The starting design was a nanobody (VHH) that sat against a bacterial DUF503 domain-containing protein, covering a helix, the neighbouring strands and nearby loops.

Target sequence: MVVGVLKLRFRLFGVASLKEKRKVVKGIIGRIQTHFQAAAAETDLNDLHQSAEVGVTIVGNDARLINSRLDKIVDAVEAWGLAVITESEMEIIHL

Starting nanobody: EVQLVESGGGLVQPGGSLTLSCAASGFTFSGYTLAWYRQAPGKKRELVAGIHVRGGTNYMDSVKGRFTISRDNAKNSVYLQMNSLRAEDTAVYYCAAYPRYGSLGDSNYSYWGQGTLVTVSS

The two are predicted to dock like this:
């Protein structure tokens, strides 16, 4: 069993409240879930207005395919233009 | 040694234009997201524009249609074309670089320039 993990940190534009931030972050998470059928959630920085951390996971049996799918998720998030990715970290775990 | 060196700042009249440049060295430029931030006196540093590894761009609302971020990977440079400048655009402008992926087990490093002053005044 192979698990892919992606950690994304964002800087957000002009967000003045946690309510506004959570709307943007929920939008990013929902697009990842819908477009890639991946598990995604906000995993840190919950109390910051202009920053967020989102975790993404996928499971399968082919590490190369999982790596490719996570890389495509990063490309898509960049293309959506909803925030600037300031940190991205990927880990492939064999179980 | 990593360096980000901003240039092109100066004094300009309202409605005028400036092009900021940021020359990078000491890292694989094409693998980094580039951003411009600004900080006016007594204010928090704010994100102005970003350009991703694959060239997608995003802007703060107040500069959309006036500012354009671009990159030239062959010259290891990122640019900010600023048009229709307003007094509110007066600030020190900073170039920043973010890696696409971090190192295993280490903190990711963002890199910052020293800044270039833009003054919009009559």
């Amino acid at each position: 069993m192979v698990v892919g993990v992606l950690k994304l940190r964002f800087r957000l534009f002009g967000v003045a409240s946690l309510k506004e931030k959570r709307k943007v972050v929920k939008g990013i998470i929902g697009r990842i879930q819908t477009h890639f059928q991946a598990a995604a959630a906000e995993t840190d920085l919950n109390d910051l207005h202009q920053s967020a951390e989102v975790g993404v996971t996928i499971v399968g049996n082919d590490a190369r395919l999982i790596n490719s799918r996570l890389d495509k998720i990063v490309d898509a998030v960049e293309a959506w233009g909803l925030a600037v990715i300031t940190e991205s970290e990927m880990e492939i775990i064999h179980l | 040694e990593v360096q980000l060196v901003e240039s092109g700042g100066g004094l300009v009249q309202p409605g005028g234009s400036l092009t900021l440049s940021c020359a990078a060295s000491g890292f694989t430029f094409s693998g980094y997201t580039l951003a411009w931030y600004r900080q006016a006196p007594g204010k928090k540093r704010e994100l102005v524009a970003g350009i991703h590894v694959r060239g997608g761009t995003n802007y703060m609302d107040s500069v959309k249609g006036r500012f354009t971020i671009s990159r030239d990977n062959a010259k290891n440079s990122v640019y900010l074309q600023m048009n229709s400048l307003r007094a509110e655009d007066t600030a020190v402008y900073y170039c920043a670089a973010y890696p696409r992926y971090g190192s295993l087990g280490d903190s990711n490093y963002s890199y910052w320039g020293q800044g270039t002053l833009v003054t919009v005044s009559s």

All structures and effects on binding described here were computed predictions, and none was measured. Residues are numbered sequentially along each chain, not by an antibody scheme.

In the binder's CDR3, R100 formed salt bridges with D71, D75 and E78 on the target helix. Binder Y101 lay against target V74, S88 and M90, G102 paired backbones with target S88, and Y98 rested on target T86. In CDR2, H52 met target E78, R54 met target D75, and N58 lay on target F13 and G81. Framework residues Y37 and L47 covered target R11, with L47 also reaching target F13 and V84.

The first candidate changed Y to I at position 101 and was predicted to bind less readily than the start. The tyrosine had hydrogen-bonded to target D71 while packing between helix and strand, whereas the variant could not be placed reliably. Isoleucine branches close to the backbone, which may have fitted poorly beside the target strand. The start remained the current lead.

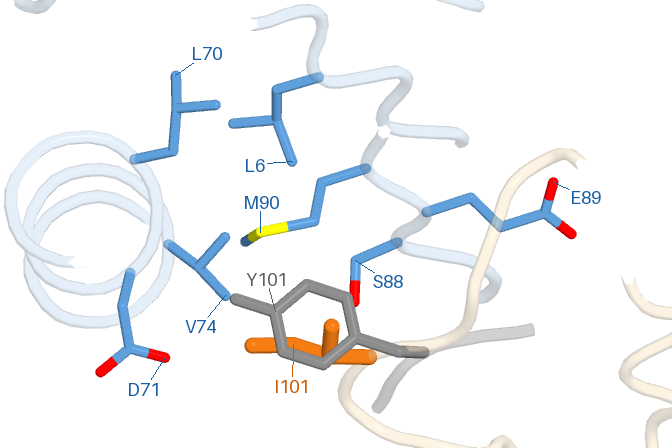
Y to I at position 101, with the old side chain gray, the new one orange, and target residues including D71, V74, S88 and M90 blue. The close-ups each come from a single predicted structure, whose polar contacts are dashed; the text counts only contacts that most of the models share.

G to S at position 56, in CDR2, was likely an improvement, according to the prediction. Glycine had made no lasting contact, while serine hydrogen-bonded to the backbone of target E78, plausibly tethering the loop to the helix. This candidate became the current lead.

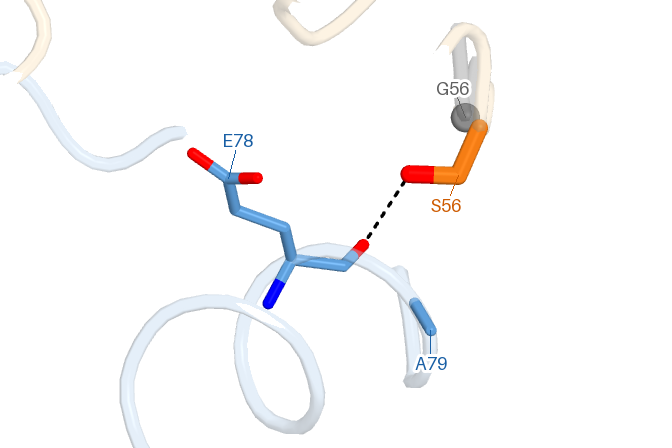
G to S at position 56, beside target E78 and A79.

For N to F at position 58, Y to V at position 101 and L to N at position 104 together, the model indicated greatly impaired binding. No dependable complex emerged, leaving in doubt the contacts of binder Y101 and the hydrogen bond from N58 to the backbone of target A83. Valine branches as isoleucine does, but no single substitution could be blamed, and all were dropped.

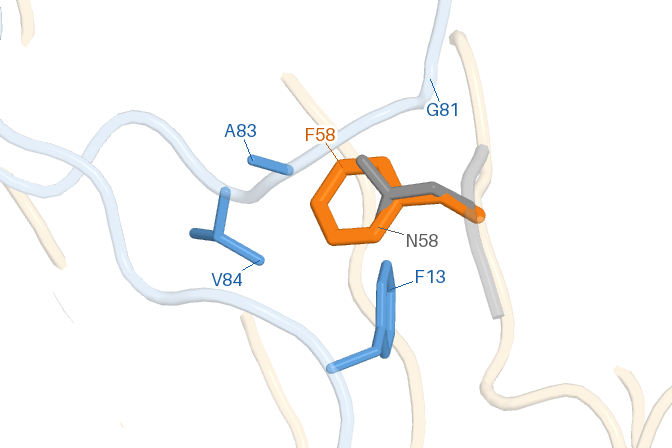
N to F at position 58, with target F13, G81, A83 and V84.

With Y to L at position 101, the nanobody was expected to bind about as before. Leucine lost target D71 and V74 but still lay against target S88 and M90, and its backbone bonded to S88. Binder L104 and N108 picked up target E91 and E89, respectively, perhaps compensating. The current lead kept tyrosine.

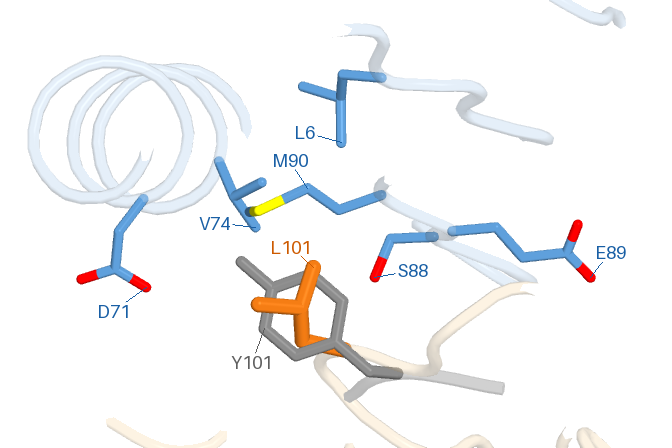
Y to L at position 101, among target D71, V74, S88 and M90.

L to K at position 104, in CDR3, was predicted to be a wash and was not kept. Leucine had only grazed target E89 and E91, and lysine formed a salt bridge with E91. Charge pairs at an interface's rim compete with water, which may explain the lack of benefit.

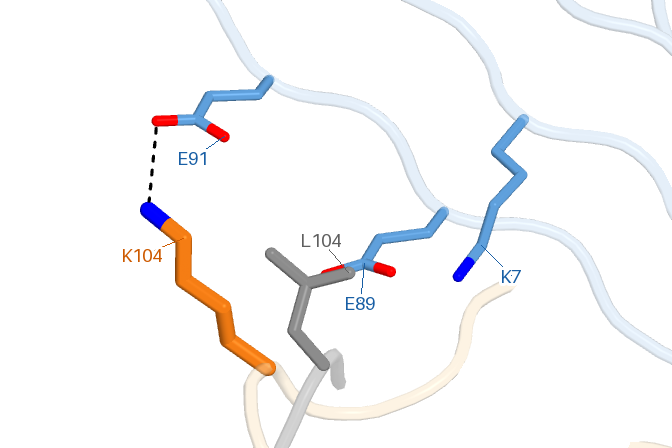
L to K at position 104, near target K7, E89 and E91.

Modelling S to A at position 56, Y to R at position 59 and R to Y at position 100 gave severely impaired binding. The set removed the serine hydroxyl and the charge facing the target's acidic helix, and replaced a tyrosine that had skimmed target F13. The binder found no convincing placement. Losing R100 was a plausible cause, though not isolated here, and the current lead stood.

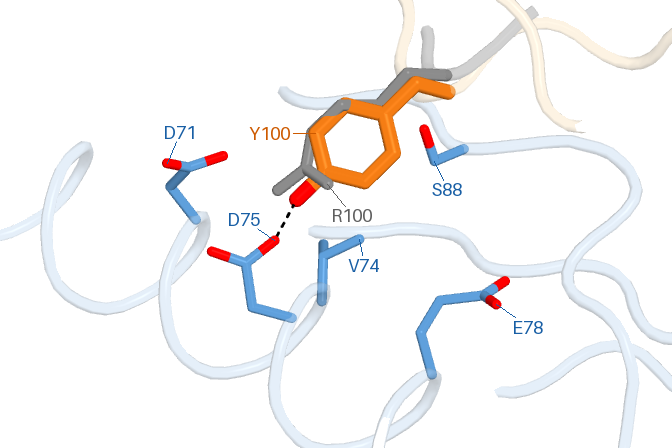
R to Y at position 100, with target D71, V74, D75, E78 and S88.

After Y to W at position 59, predicted binding stayed much as before. Either ring at this CDR2 position merely brushed target F13, so the extra bulk found no apparent use. Tyrosine stayed.

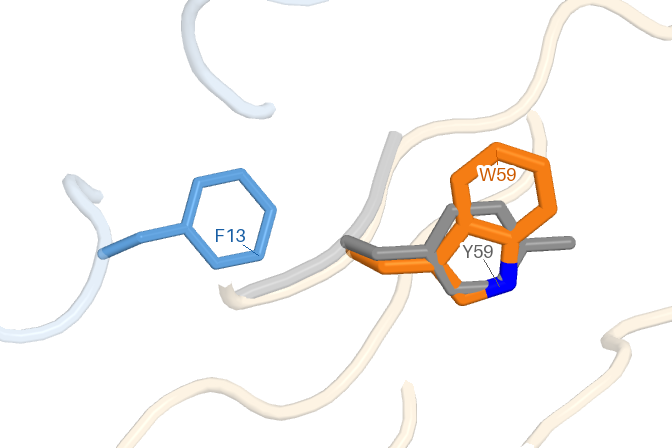
Y to W at position 59, near target F13.

R to L at position 100 was computed to be a major setback and was discarded. Arginine had engaged target D71, D75 and E78, leaned on V74 and bonded through its backbone to S88. With leucine, the binding mode became uncertain. A hydrocarbon side chain cannot pair with carboxylates, so the acidic patch probably needed arginine's charge and reach.

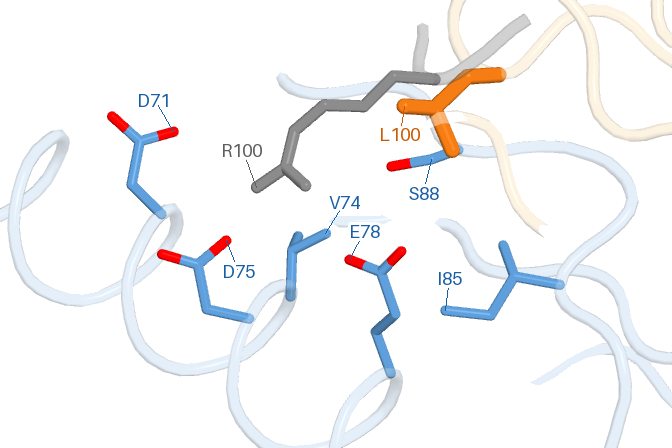
R to L at position 100, with target D71, D75 and E78 among the residues drawn.

The model's verdict on N to G at position 58 was greatly improved binding. Asparagine had pressed on target F13 and G81 and bonded to the A83 backbone, while glycine hardly reached F13 and G81. However, binder L47 gained packing on target L12 and a backbone pairing with target G14, and binder S56 settled against target A79. Removing the side chain seemingly let the surrounding surface seat more closely. G58 joined S56 in the current lead.

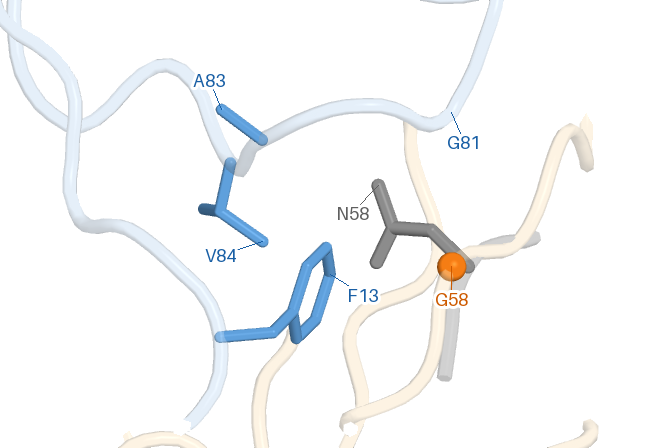
N to G at position 58, beside target F13, G81, A83 and V84.

Given Y to L at position 98, the nanobody was predicted to bind far less readily. The tyrosine had spanned V84 and T86 on the target strand, and the variant had no trustworthy pose. A broad, flat ring may cover that surface in a way leucine cannot. Y98 was retained.

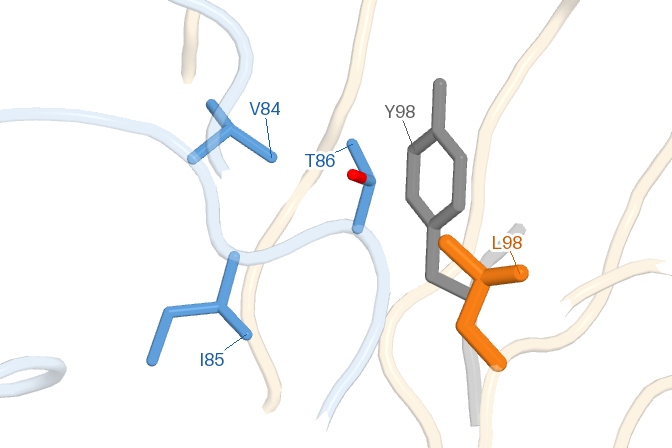
Y to L at position 98, over target V84, I85 and T86.

V to Y at position 53, in CDR2, was a predicted setback and was left behind. Valine had no persistent contact, and tyrosine only skirted target D75 and E78. These contacts did not explain the loss.

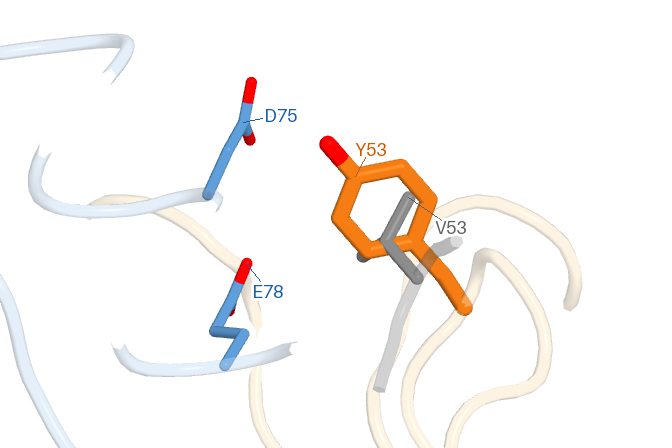
V to Y at position 53, near target D75 and E78.

For R to H at position 54, modelled binding was essentially unaltered. The salt bridge to target D75 gave way to faint contact with D75 and E78. Binder R100 gained packing on target E78 but lost it on V74, along with its bond to the D71 backbone. The R54 bridge appeared dispensable, perhaps because R100 also paired with D75. The current lead was unchanged.

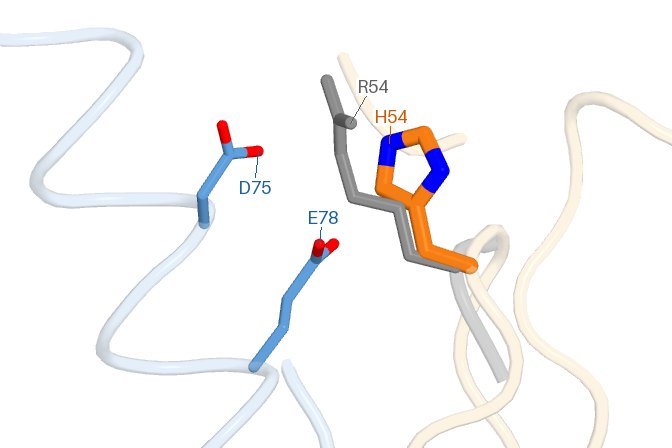
R to H at position 54, with target D75 and E78.

Carrying H to Y at position 52, Y to A at position 59 and Y to W at position 101, the next candidate was predicted to bind more readily. Y52 kept histidine's packing on target E78 and its bond to the I85 backbone, added packing on I85, and bonded to the backbone of A83 in place of E78. A59 remained marginal to target F13. W101 gave up the hydrogen bond to target D71 but extended its packing to target L6 and E89. Larger rings may have filled the site better, though no substitution could be credited alone. All three entered the current lead.

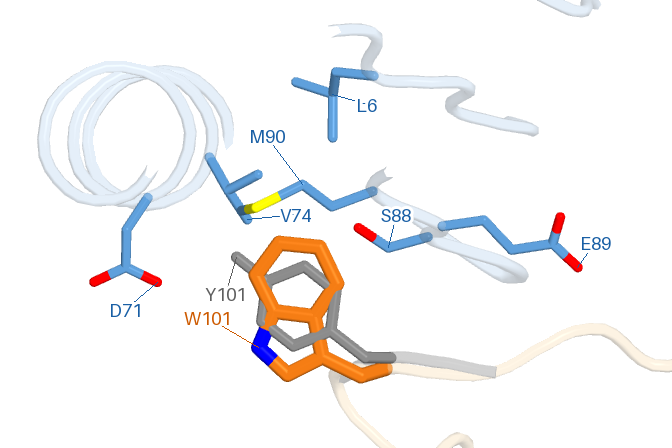
Y to W at position 101, among target L6, D71, V74, S88, E89 and M90.

Combining Y to T at position 98, R to N at position 100 and S to F at position 103 was likely a severe setback, by the model's account. It replaced the ring on target V84 and T86, the charge facing the acidic helix, and a serine hydrogen-bonded to target E87 and E89. No reliable arrangement was found. The result fitted the earlier losses at binder positions 98 and 100 but left the role of F103 unresolved, and the set was rejected.

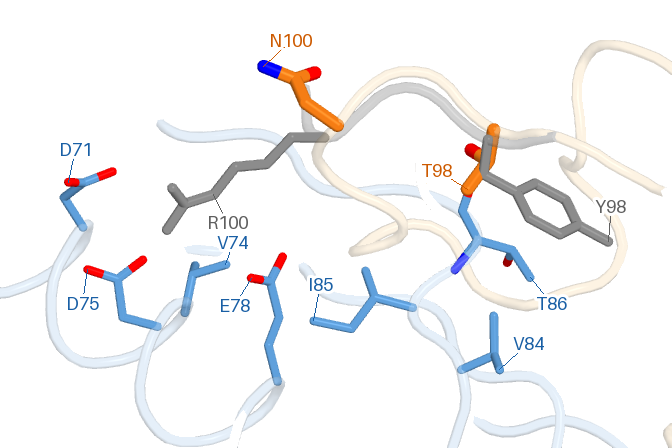
R to N at position 100 and Y to T at position 98, laid onto the earlier design's pose, with target D71, D75, E78, V84 and T86.

Modelling L to N at position 104 alone showed little change in binding. Leucine by now rested on target E87 and bonded to it through the backbone, whereas asparagine held no steady contact. Binder D106 also moved away from the like charge of target E89, possibly offsetting the loss. Leucine stayed.

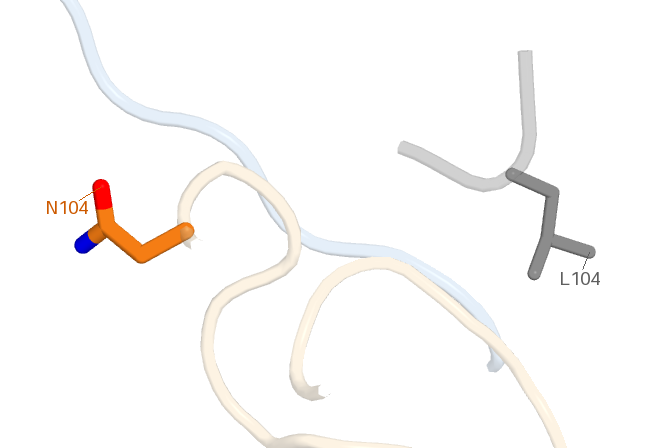
L to N at position 104, with the old binder laid onto the new pose and no target residue near enough to draw.

With S to R at position 103, the nanobody was expected to bind much as before. Hydrogen bonds to target E87 and E89 were exchanged for a salt bridge to E89, and binder D106 again left that residue's vicinity. This looked like an even trade along an acidic strand, and it was not carried forward.

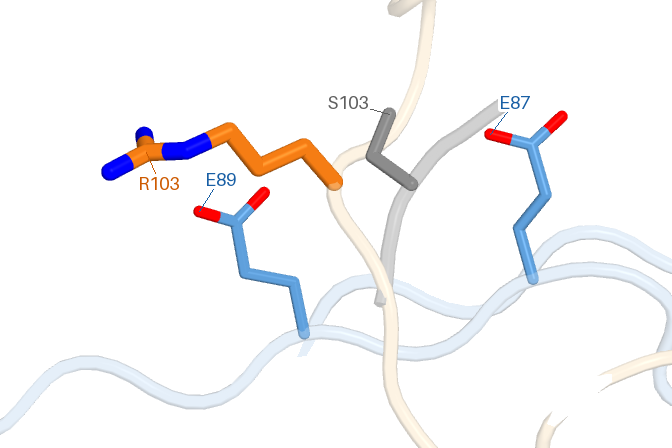
S to R at position 103, beside target E87 and E89.

W to H at position 101 was computed to be a wash. Histidine lost tryptophan's broad packing and made only a backbone hydrogen bond to target S88. Binder R100 lost its salt bridge to target D71 but packed on E78, and binder D106 no longer sat near target E89. These shifts may have balanced out, suggesting that a large ring was optional. The current lead kept tryptophan.

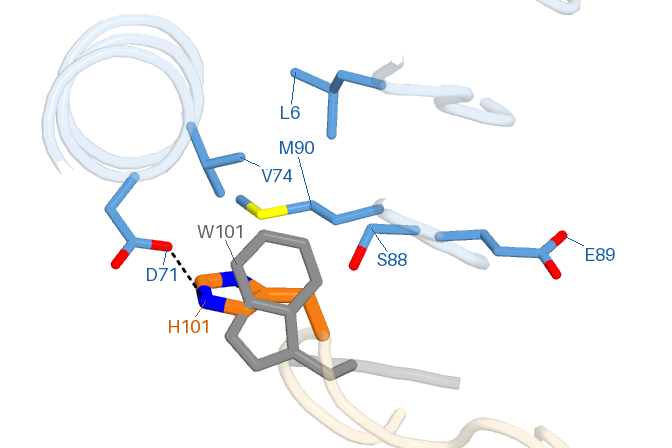
W to H at position 101, among target L6, D71, V74, S88, E89 and M90.

The best design overall carried Y52, S56, G58, A59 and W101. Its interface was modelled with confidence, and it was predicted to bind far better than the start.

Final nanobody: EVQLVESGGGLVQPGGSLTLSCAASGFTFSGYTLAWYRQAPGKKRELVAGIYVRGSTGAMDSVKGRFTISRDNAKNSVYLQMNSLRAEDTAVYYCAAYPRWGSLGDSNYSYWGQGTLVTVSS

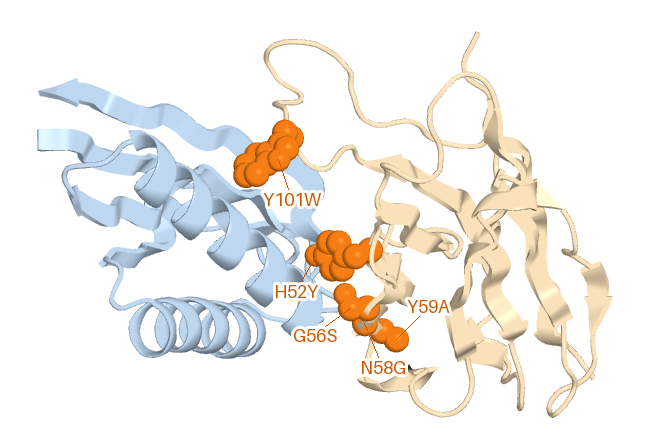
The whole final complex, with the target pale blue, the binder pale orange and side chains that differ from the start as orange spheres.

Against this target, the predictions favored a long, positive side chain at binder position 100 to meet target D71, D75 and E78, and an aromatic ring at position 98 over target V84 and T86. Leucine at either was very costly. In CDR2 they favored glycine at 58, apparently letting framework L47 close on the target loop from L12 to G14, and serine at 56 to bond with the helix backbone. Y52, A59 and W101 were favored as a set. The backbone pairing of binder G102 with target S88 was present in both the starting and final designs, though G102 was never varied.

Binder position 101 accepted tyrosine, leucine, tryptophan or histidine, but the predictions argued against isoleucine and, less certainly, valine there, and against tyrosine at 53. Single substitutions at 54, 59, 103 and 104 made little difference, and new salt bridges to target E89 or E91 brought no predicted gain.